# Reading a minibinder interface, swap by swap

A phenylalanine on one of the target's strands lies beneath a cluster of nonpolar side chains from a 68-residue minibinder. The target is Topoisomerase I damage affected protein 2, from Agaricomycetes.

Target sequence: MATTIASGLRSPSTPRSTAPSPRPSAPSPRPTFDAELLKAYMKELLQSTLKSATWPEPRERDKVKAWIKEIGERVKKRMLEIQPQAFKFIVLTQINENAGQGGRADLVCHWEDSDAVAQEVYANDSIICICVAFAVRTI

Starting binder: GPVEKKLKIVPDIYTDPDDPDVKVVKITIRADDGRVMEATIRVRDRRGISPYVHVWPSYPDLEVVIRN

Structure prediction before any mutation:
């Protein structure tokens, strides 16, 4: 609808909008996941959650389970805030007593460019926590 | 419309066969389009204490006692 007619102007091929409705201004990019934003959040989360943590006495070992669940839930919630669509998130959280070991994750994968992984490690004299988060594009 | 790809998530927790003091937590994510993502975490464990591991969002809460 709506052909604009220019007064007094003649063109044998007057350009006119042939788009029947607005089209996207640009191709829709594939969704991506901002892993750097997540890593910054994970670093702050682990530090604030665990800054005074000590490996608990046996009667208090439910504290470790509670830390792990809180960290995992908050990381997943943050990932959904960063990218609410097109991804599934998998968060692995592990806490061990610190015996002087480091923690690391080895990645063996066939990735698409839109997939992401973030890893953070927190350690103090008593505990070590390793958190790995995957963002996998599924749409 | 886009079809959501399916993921299979396989956690595994075991003692390093070459070092009984090292516990291994491995998670493998397989997509139905052939993508595979894997994390392997190796830590030295104090005797008699298992690591606590939680996998979100697709798994129930898991606490696995590692036994030889």
């Amino acid at each position: 609808m709506a052909t604009t007619i220019a007064s007094g102007l003649r063109s044998p091929s007057t350009p006119r909008s042939t788009a029947p409705s607005p089209r996207p201004s640009a191709p829709s990019p594939r969704p991506t996941f901002d892993a750097e934003l997540l890593k910054a959040y994970m670093k702050e989360l682990l530090q604030s959650t665990l800054k005074s943590a000590t490996w608990p006495e046996p009667r208090e070992r439910d504290k470790v389970k509670a830390w792990i669940k809180e960290i995992g839930e908050r990381v997943k919630k943050r990932m959904l805030e960063i990218q609410p669509q097109a991804f599934k998130f998998i968060v692995l959280t592990q806490i061990n007593e610190n015996a002087g070991q480091g923690g690391r994750a080895d990645l063996v994968c066939h990735w698409e460019d839109s997939d992401a992984v973030a890893q953070e490690v927190y350690a103090n004299d008593s505990i070590i926590c390793i958190c790995v988060a995957f963002a996998v594009r599924t749409i | 419309g886009p079809v959501e790809k399916k993921l299979k998530i396989v956690p595994d927790i075991y003692t390093d066969p070459d070092d009984p003091d090292v516990k291994v937590v491995k998670i493998t994510i397989r997509a139905d389009d052939g993508r595979v993502m894997e994390a392997t975490i190796r830590v030295r464990d104090r005797r008699g204490i298992s690591p606590y591991v939680h996998v979100w969002p697709s798994y129930p809460d898991l606490e696995v006692v590692i036994r030889n």

All structures and outcomes here come from comparing computed models, and none is measured. Each design alters the parent, meaning the best binder so far. Swapped positions always belong to the binder.

## A to G at position 39

Would A to G at position 39 likely loosen the binder's hold?

Result: Yes, the predicted hold weakens, so the parent stays.

On the binder's third strand, A39 rests against target F134. The glycine version cannot be placed reliably on the target. Losing the methyl group probably costs packing and makes the strand more flexible.

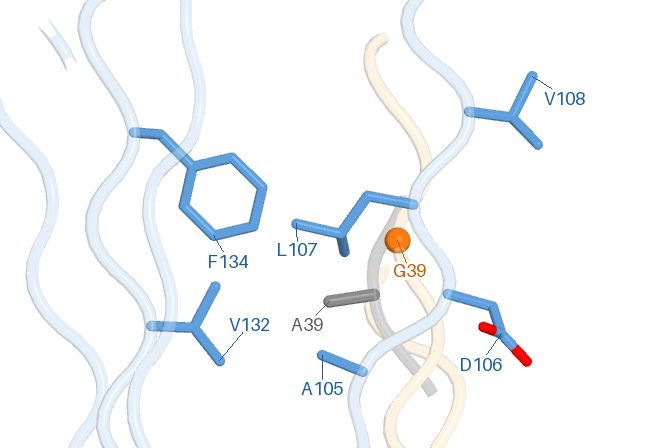
A to G at position 39, with the old residue gray, the new one orange and target residues, including V132 and F134, blue. The close-ups each come from a single predicted structure, whose polar contacts are dashed; the description keeps to bonds found in a majority of the models.

## R to H at position 35

Imagine the parent with only R to H at position 35. How would its affinity compare?

Result: Predicted affinity is lower, and the swap is dropped.

R35, also on the third strand, forms salt bridges with target E112 and D115 and hydrogen-bonds to the backbone of target R137. Histidine yields no trustworthy complex. Shorter and mostly neutral, it presumably serves this acidic patch poorly.

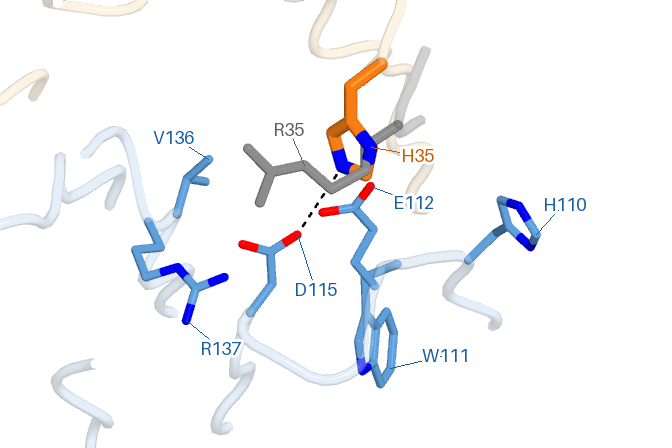
R to H at position 35, with target W111, E112, D115 and R137.

## L to W at position 7, H to Y at position 54

If we introduce L to W at position 7 and H to Y at position 54, does binding go down?

Result: Yes, it is predicted to drop. Neither swap is kept.

First-strand L7 touches target K88 and V136, while fourth-strand H54 lies against target helix residues I68 and K69. The larger rings may crowd these sites, but the new binding arrangement is uncertain and either swap could be responsible.

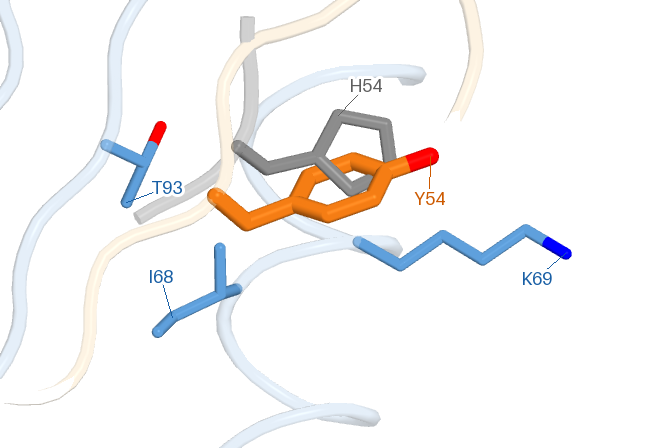
H to Y at position 54, with target I68, K69 and T93.

## I to W at position 9

Is I to W at position 9 likely to compromise the hold?

Result: Yes, a weaker hold is expected, and the parent stands.

I9, on the first strand, makes a nonpolar contact with target I90. With tryptophan, no convincing bound position emerges. The indole ring may be too bulky for the space.

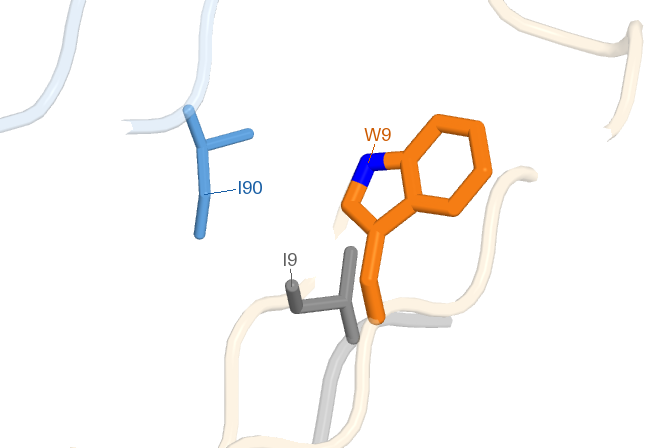
I to W at position 9, beside target I90.

## W to T at position 56

Suppose a design differs only by W to T at position 56. Where would its affinity stand?

Result: Predicted affinity is far higher. This becomes the parent.

Both side chains, on the fourth strand, meet target helix residues G72, E73 and K76, and the backbone hydrogen bond to target V91 persists. The gain appears nearby: binder S58 now touches target K76 and hydrogen-bonds to the backbone of target F89. Small, strand-favoring threonine plausibly lets the binder and target strands pair further along.

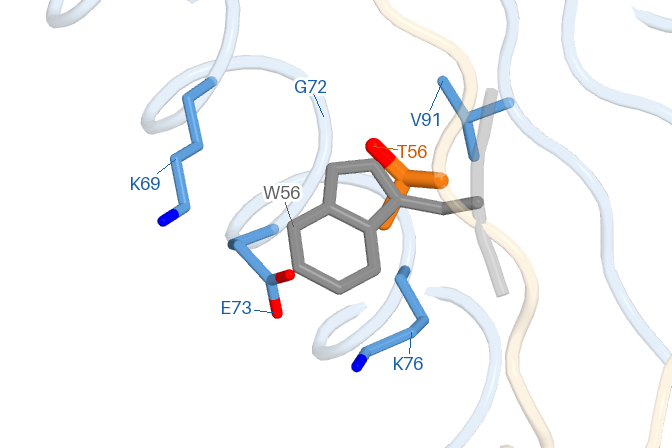
W to T at position 56, with target G72, E73, K76 and V91.

## Y to D at position 59

Does binding fall if we make Y to D at position 59?

Result: No, modelled binding improves, and the swap carries forward.

In this loop, tyrosine leans on target K88 and hydrogen-bonds to the backbone of target F87. Aspartate gives up that bond but keeps the K88 contact and adds a salt bridge to it. Pairing the charges seems the better trade.

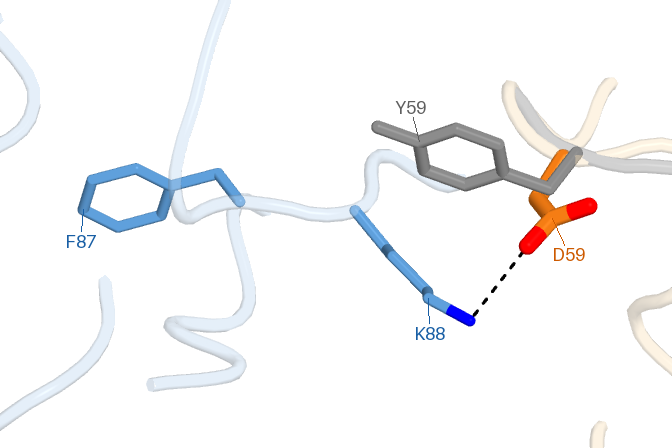
Y to D at position 59, with target F87 and K88.

## V to K at position 53

Would V to K at position 53 weaken the grip?

Result: Yes, the predicted grip is much weaker. Valine stays.

V53 sits on the fourth strand against target Q94. Lysine only grazes that residue and its neighbors. A long, charged chain probably fits this sheltered spot less well than compact, branched valine.

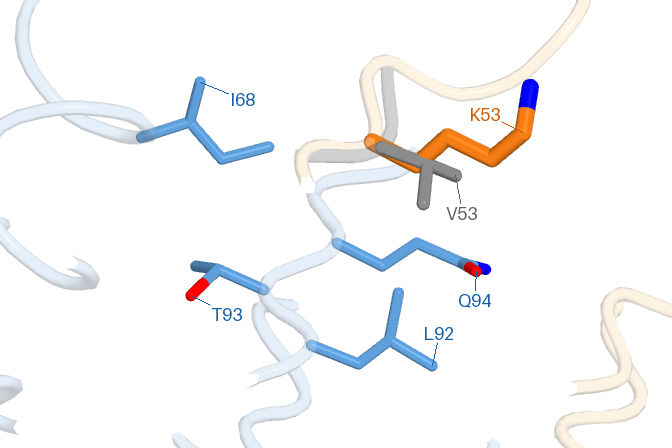
V to K at position 53, with target I68, L92, T93 and Q94.

## M to L at position 37, T to F at position 40

Picture the parent with M to L at position 37 and T to F at position 40. How would affinity change?

Result: Computed affinity is far lower, so both are discarded.

On the third strand, M37 nestles against target W111, F134 and V136, whereas leucine makes only glancing contacts. F40 gains packing with target V108 and a backbone hydrogen bond to target D106. Losing methionine's flexible reach may outweigh these gains, though neither swap is tested alone.

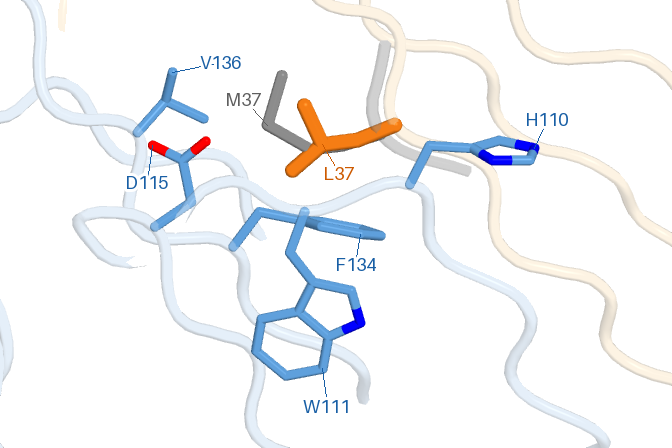
M to L at position 37, with target W111, F134 and V136.

## T to V at position 40

If we introduce T to V at position 40, does binding suffer?

Result: No, predicted binding holds about steady. The parent is retained.

Threonine hardly reaches target D106, while valine forms a backbone hydrogen bond with it. The side chains have similar shapes, so the tie suggests that the hydroxyl contributes little.

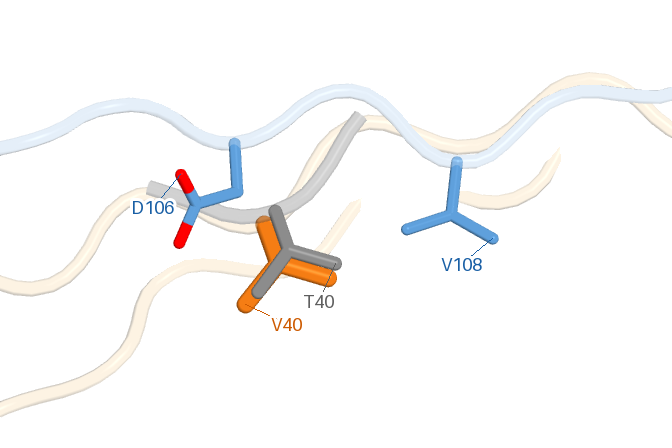
T to V at position 40, with target D106 and V108.

## L to A at position 7, I to R at position 27

Would L to A at position 7 with I to R at position 27 undermine the hold?

Result: Yes, the predicted loss is large. Neither is adopted.

L7 contacts target K88 and V136, and second-strand I27 covers target L92 and F134. The altered binder has no dependable placement. Alanine may leave a gap and arginine may bury a charge, but their effects cannot be separated.

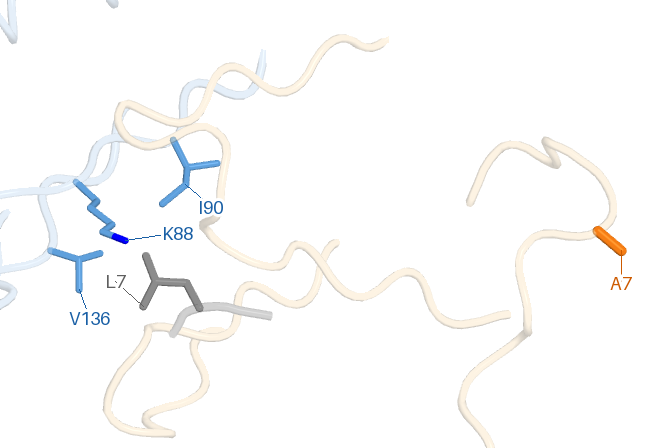
L to A at position 7, laid onto the parent's pose, with target K88, I90 and V136.

## E to V at position 4, L to D at position 62

Imagine E to V at position 4 together with L to D at position 62. How would affinity compare?

Result: Predicted affinity is higher, and both enter the parent.

Both lie in loops. Position 4 trades its salt bridge with target K88 for packing and a backbone hydrogen bond with target T138. Position 62, previously in faint contact, now forms a salt bridge with K88. The swaps may complement each other, but neither can take the credit alone.

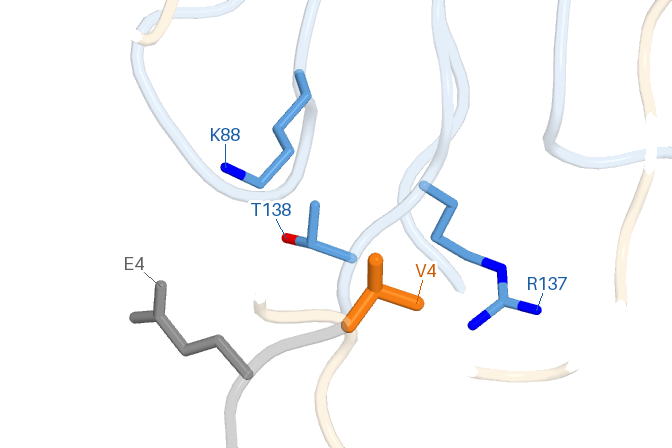
E to V at position 4, with target K88, R137 and T138.

## D to V at position 45

Does binding go down with D to V at position 45?

Result: No, it is expected to stay about level. The parent remains.

Neither residue keeps a consistent target contact from this loop, which probably explains why removing the charge matters so little.

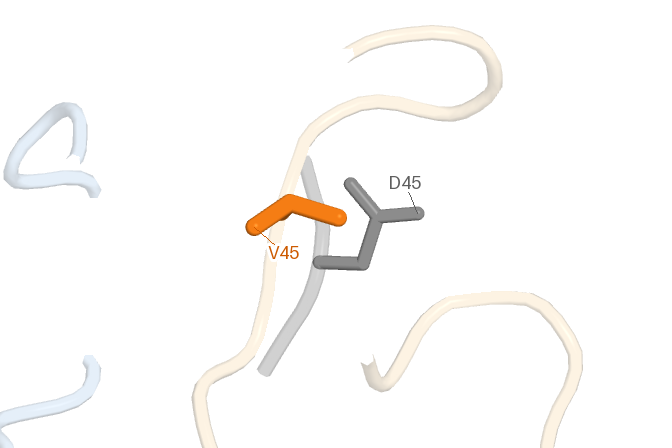
D to V at position 45, with no target residue close enough to draw.

## R to W at position 35, V to S at position 53

Are R to W at position 35 and V to S at position 53 likely to loosen the hold?

Result: Yes, the modelled hold is far weaker. Both are set aside.

Tryptophan touches target E112 and D115 but loses arginine's salt bridge to D115 and hydrogen bond to target R137. Serine merely brushes target Q94, where valine packs. Binder V4 also loses target T138. Both swaps may contribute, since earlier replacements at each position also fare worse.

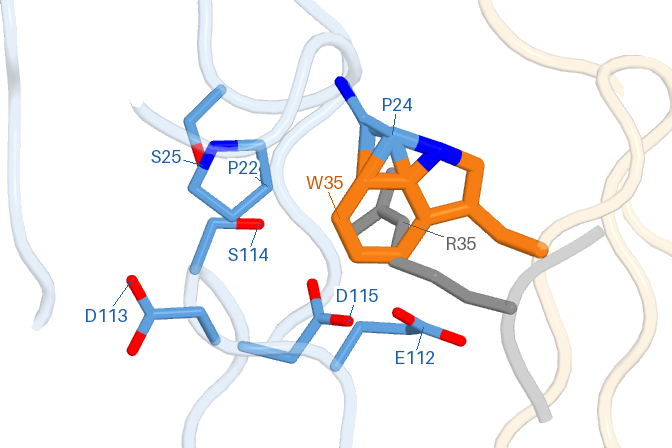
R to W at position 35, with target residues including E112 and D115.

## K to I at position 5, I to L at position 9

Consider K to I at position 5 plus I to L at position 9. What happens to affinity?

Result: Computed affinity is lower, leaving the parent unchanged.

In its loop, I5 keeps the backbone's hydrogen bond to target K88 and gains contact with target T138, while binder V4 loses its packing and hydrogen bond with T138. L9 still meets target I90. The cost could come from displacing V4, from leucine's different branching, or both.

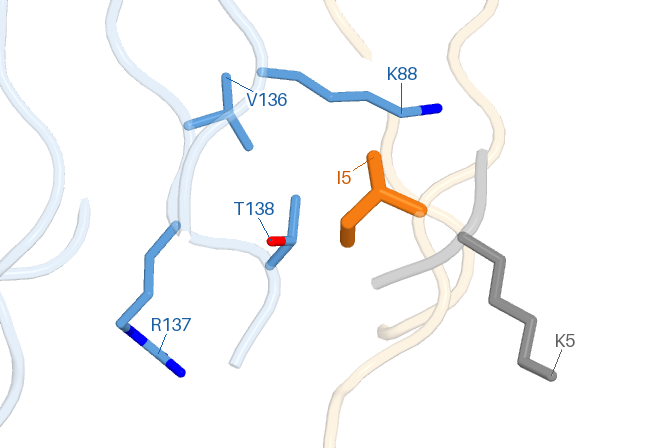
K to I at position 5, with target K88 and T138.

## I to E at position 49

If we make I to E at position 49, does binding drop?

Result: No, predicted binding is roughly unchanged. The swap is not kept.

This loop position exchanges nonpolar contact with target W55 for a salt bridge with target R61. The interactions appear to be of similar worth.

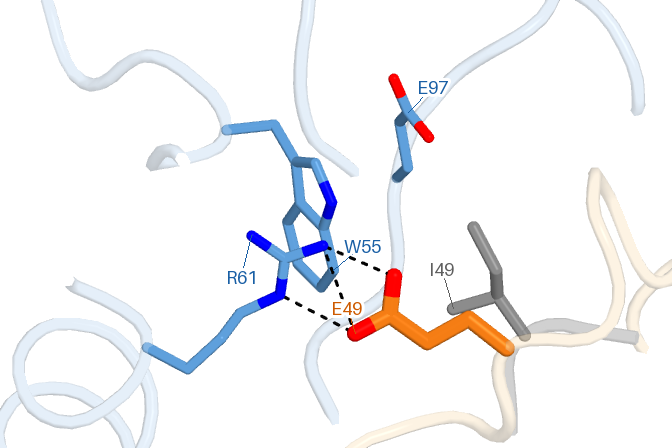
I to E at position 49, with target W55, R61 and E97.

## P to V at position 11

Would P to V at position 11 compromise the hold?

Result: Unlikely; the hold is predicted to tighten, and the swap is kept.

Neither residue steadily touches the target, and binder V25 loses contact with target L92, so the contacts do not explain the gain. Valine may stabilize the first strand by supplying the backbone NH that proline lacks.

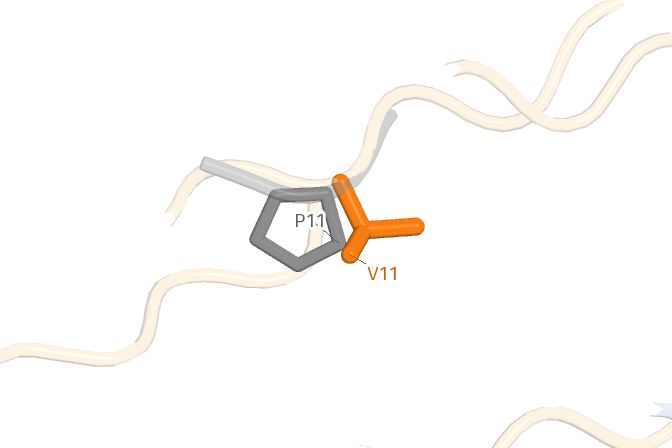
P to V at position 11, with no target residue near enough to show.

## The swaps taken together

The best design carries E to V at position 4, P to V at position 11, W to T at position 56, Y to D at position 59 and L to D at position 62. Its predicted binding is far better than the start's, and its interface is modelled with confidence.

Final binder: GPVVKKLKIVVDIYTDPDDPDVKVVKITIRADDGRVMEATIRVRDRRGISPYVHVTPSDPDDEVVIRN

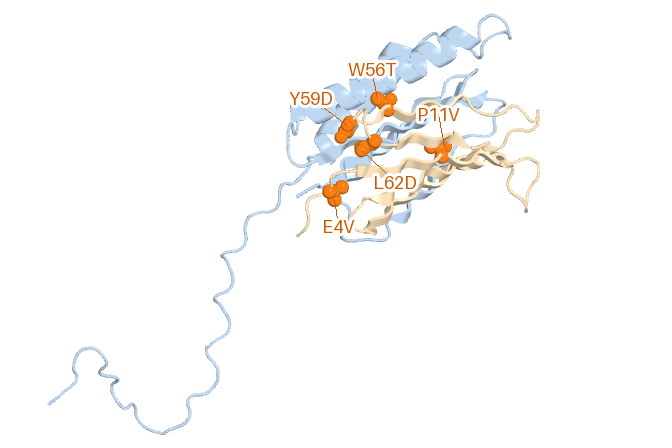
The whole final complex, with the target pale blue, the binder pale orange and side chains that differ from the start as orange spheres.

## What this target wants

The predictions favor a nonpolar binder face, built from L7, I9, I27, I29, M37, A39 and I41, over target I90, L92, F134 and V136. Beside it, binder residues 52 to 58 pair with the backbone of target F89 to I95, and compact, branched side chains do best at positions 53 and 56.

Around the rim, they favor matched charges: arginine at binder position 35 for target D115, and aspartate at 59 for target K88. Aspartate at 62 and valine at 4 are supported only as a pair. Away from the interface, valine is preferred to proline at 11.

The models argue against glycine at 39, tryptophan at 9 or 56, lysine at 53 and replacing the arginine at 35. Paired swaps also suggest caution about altering binder L7 or M37, or putting a charge at 27.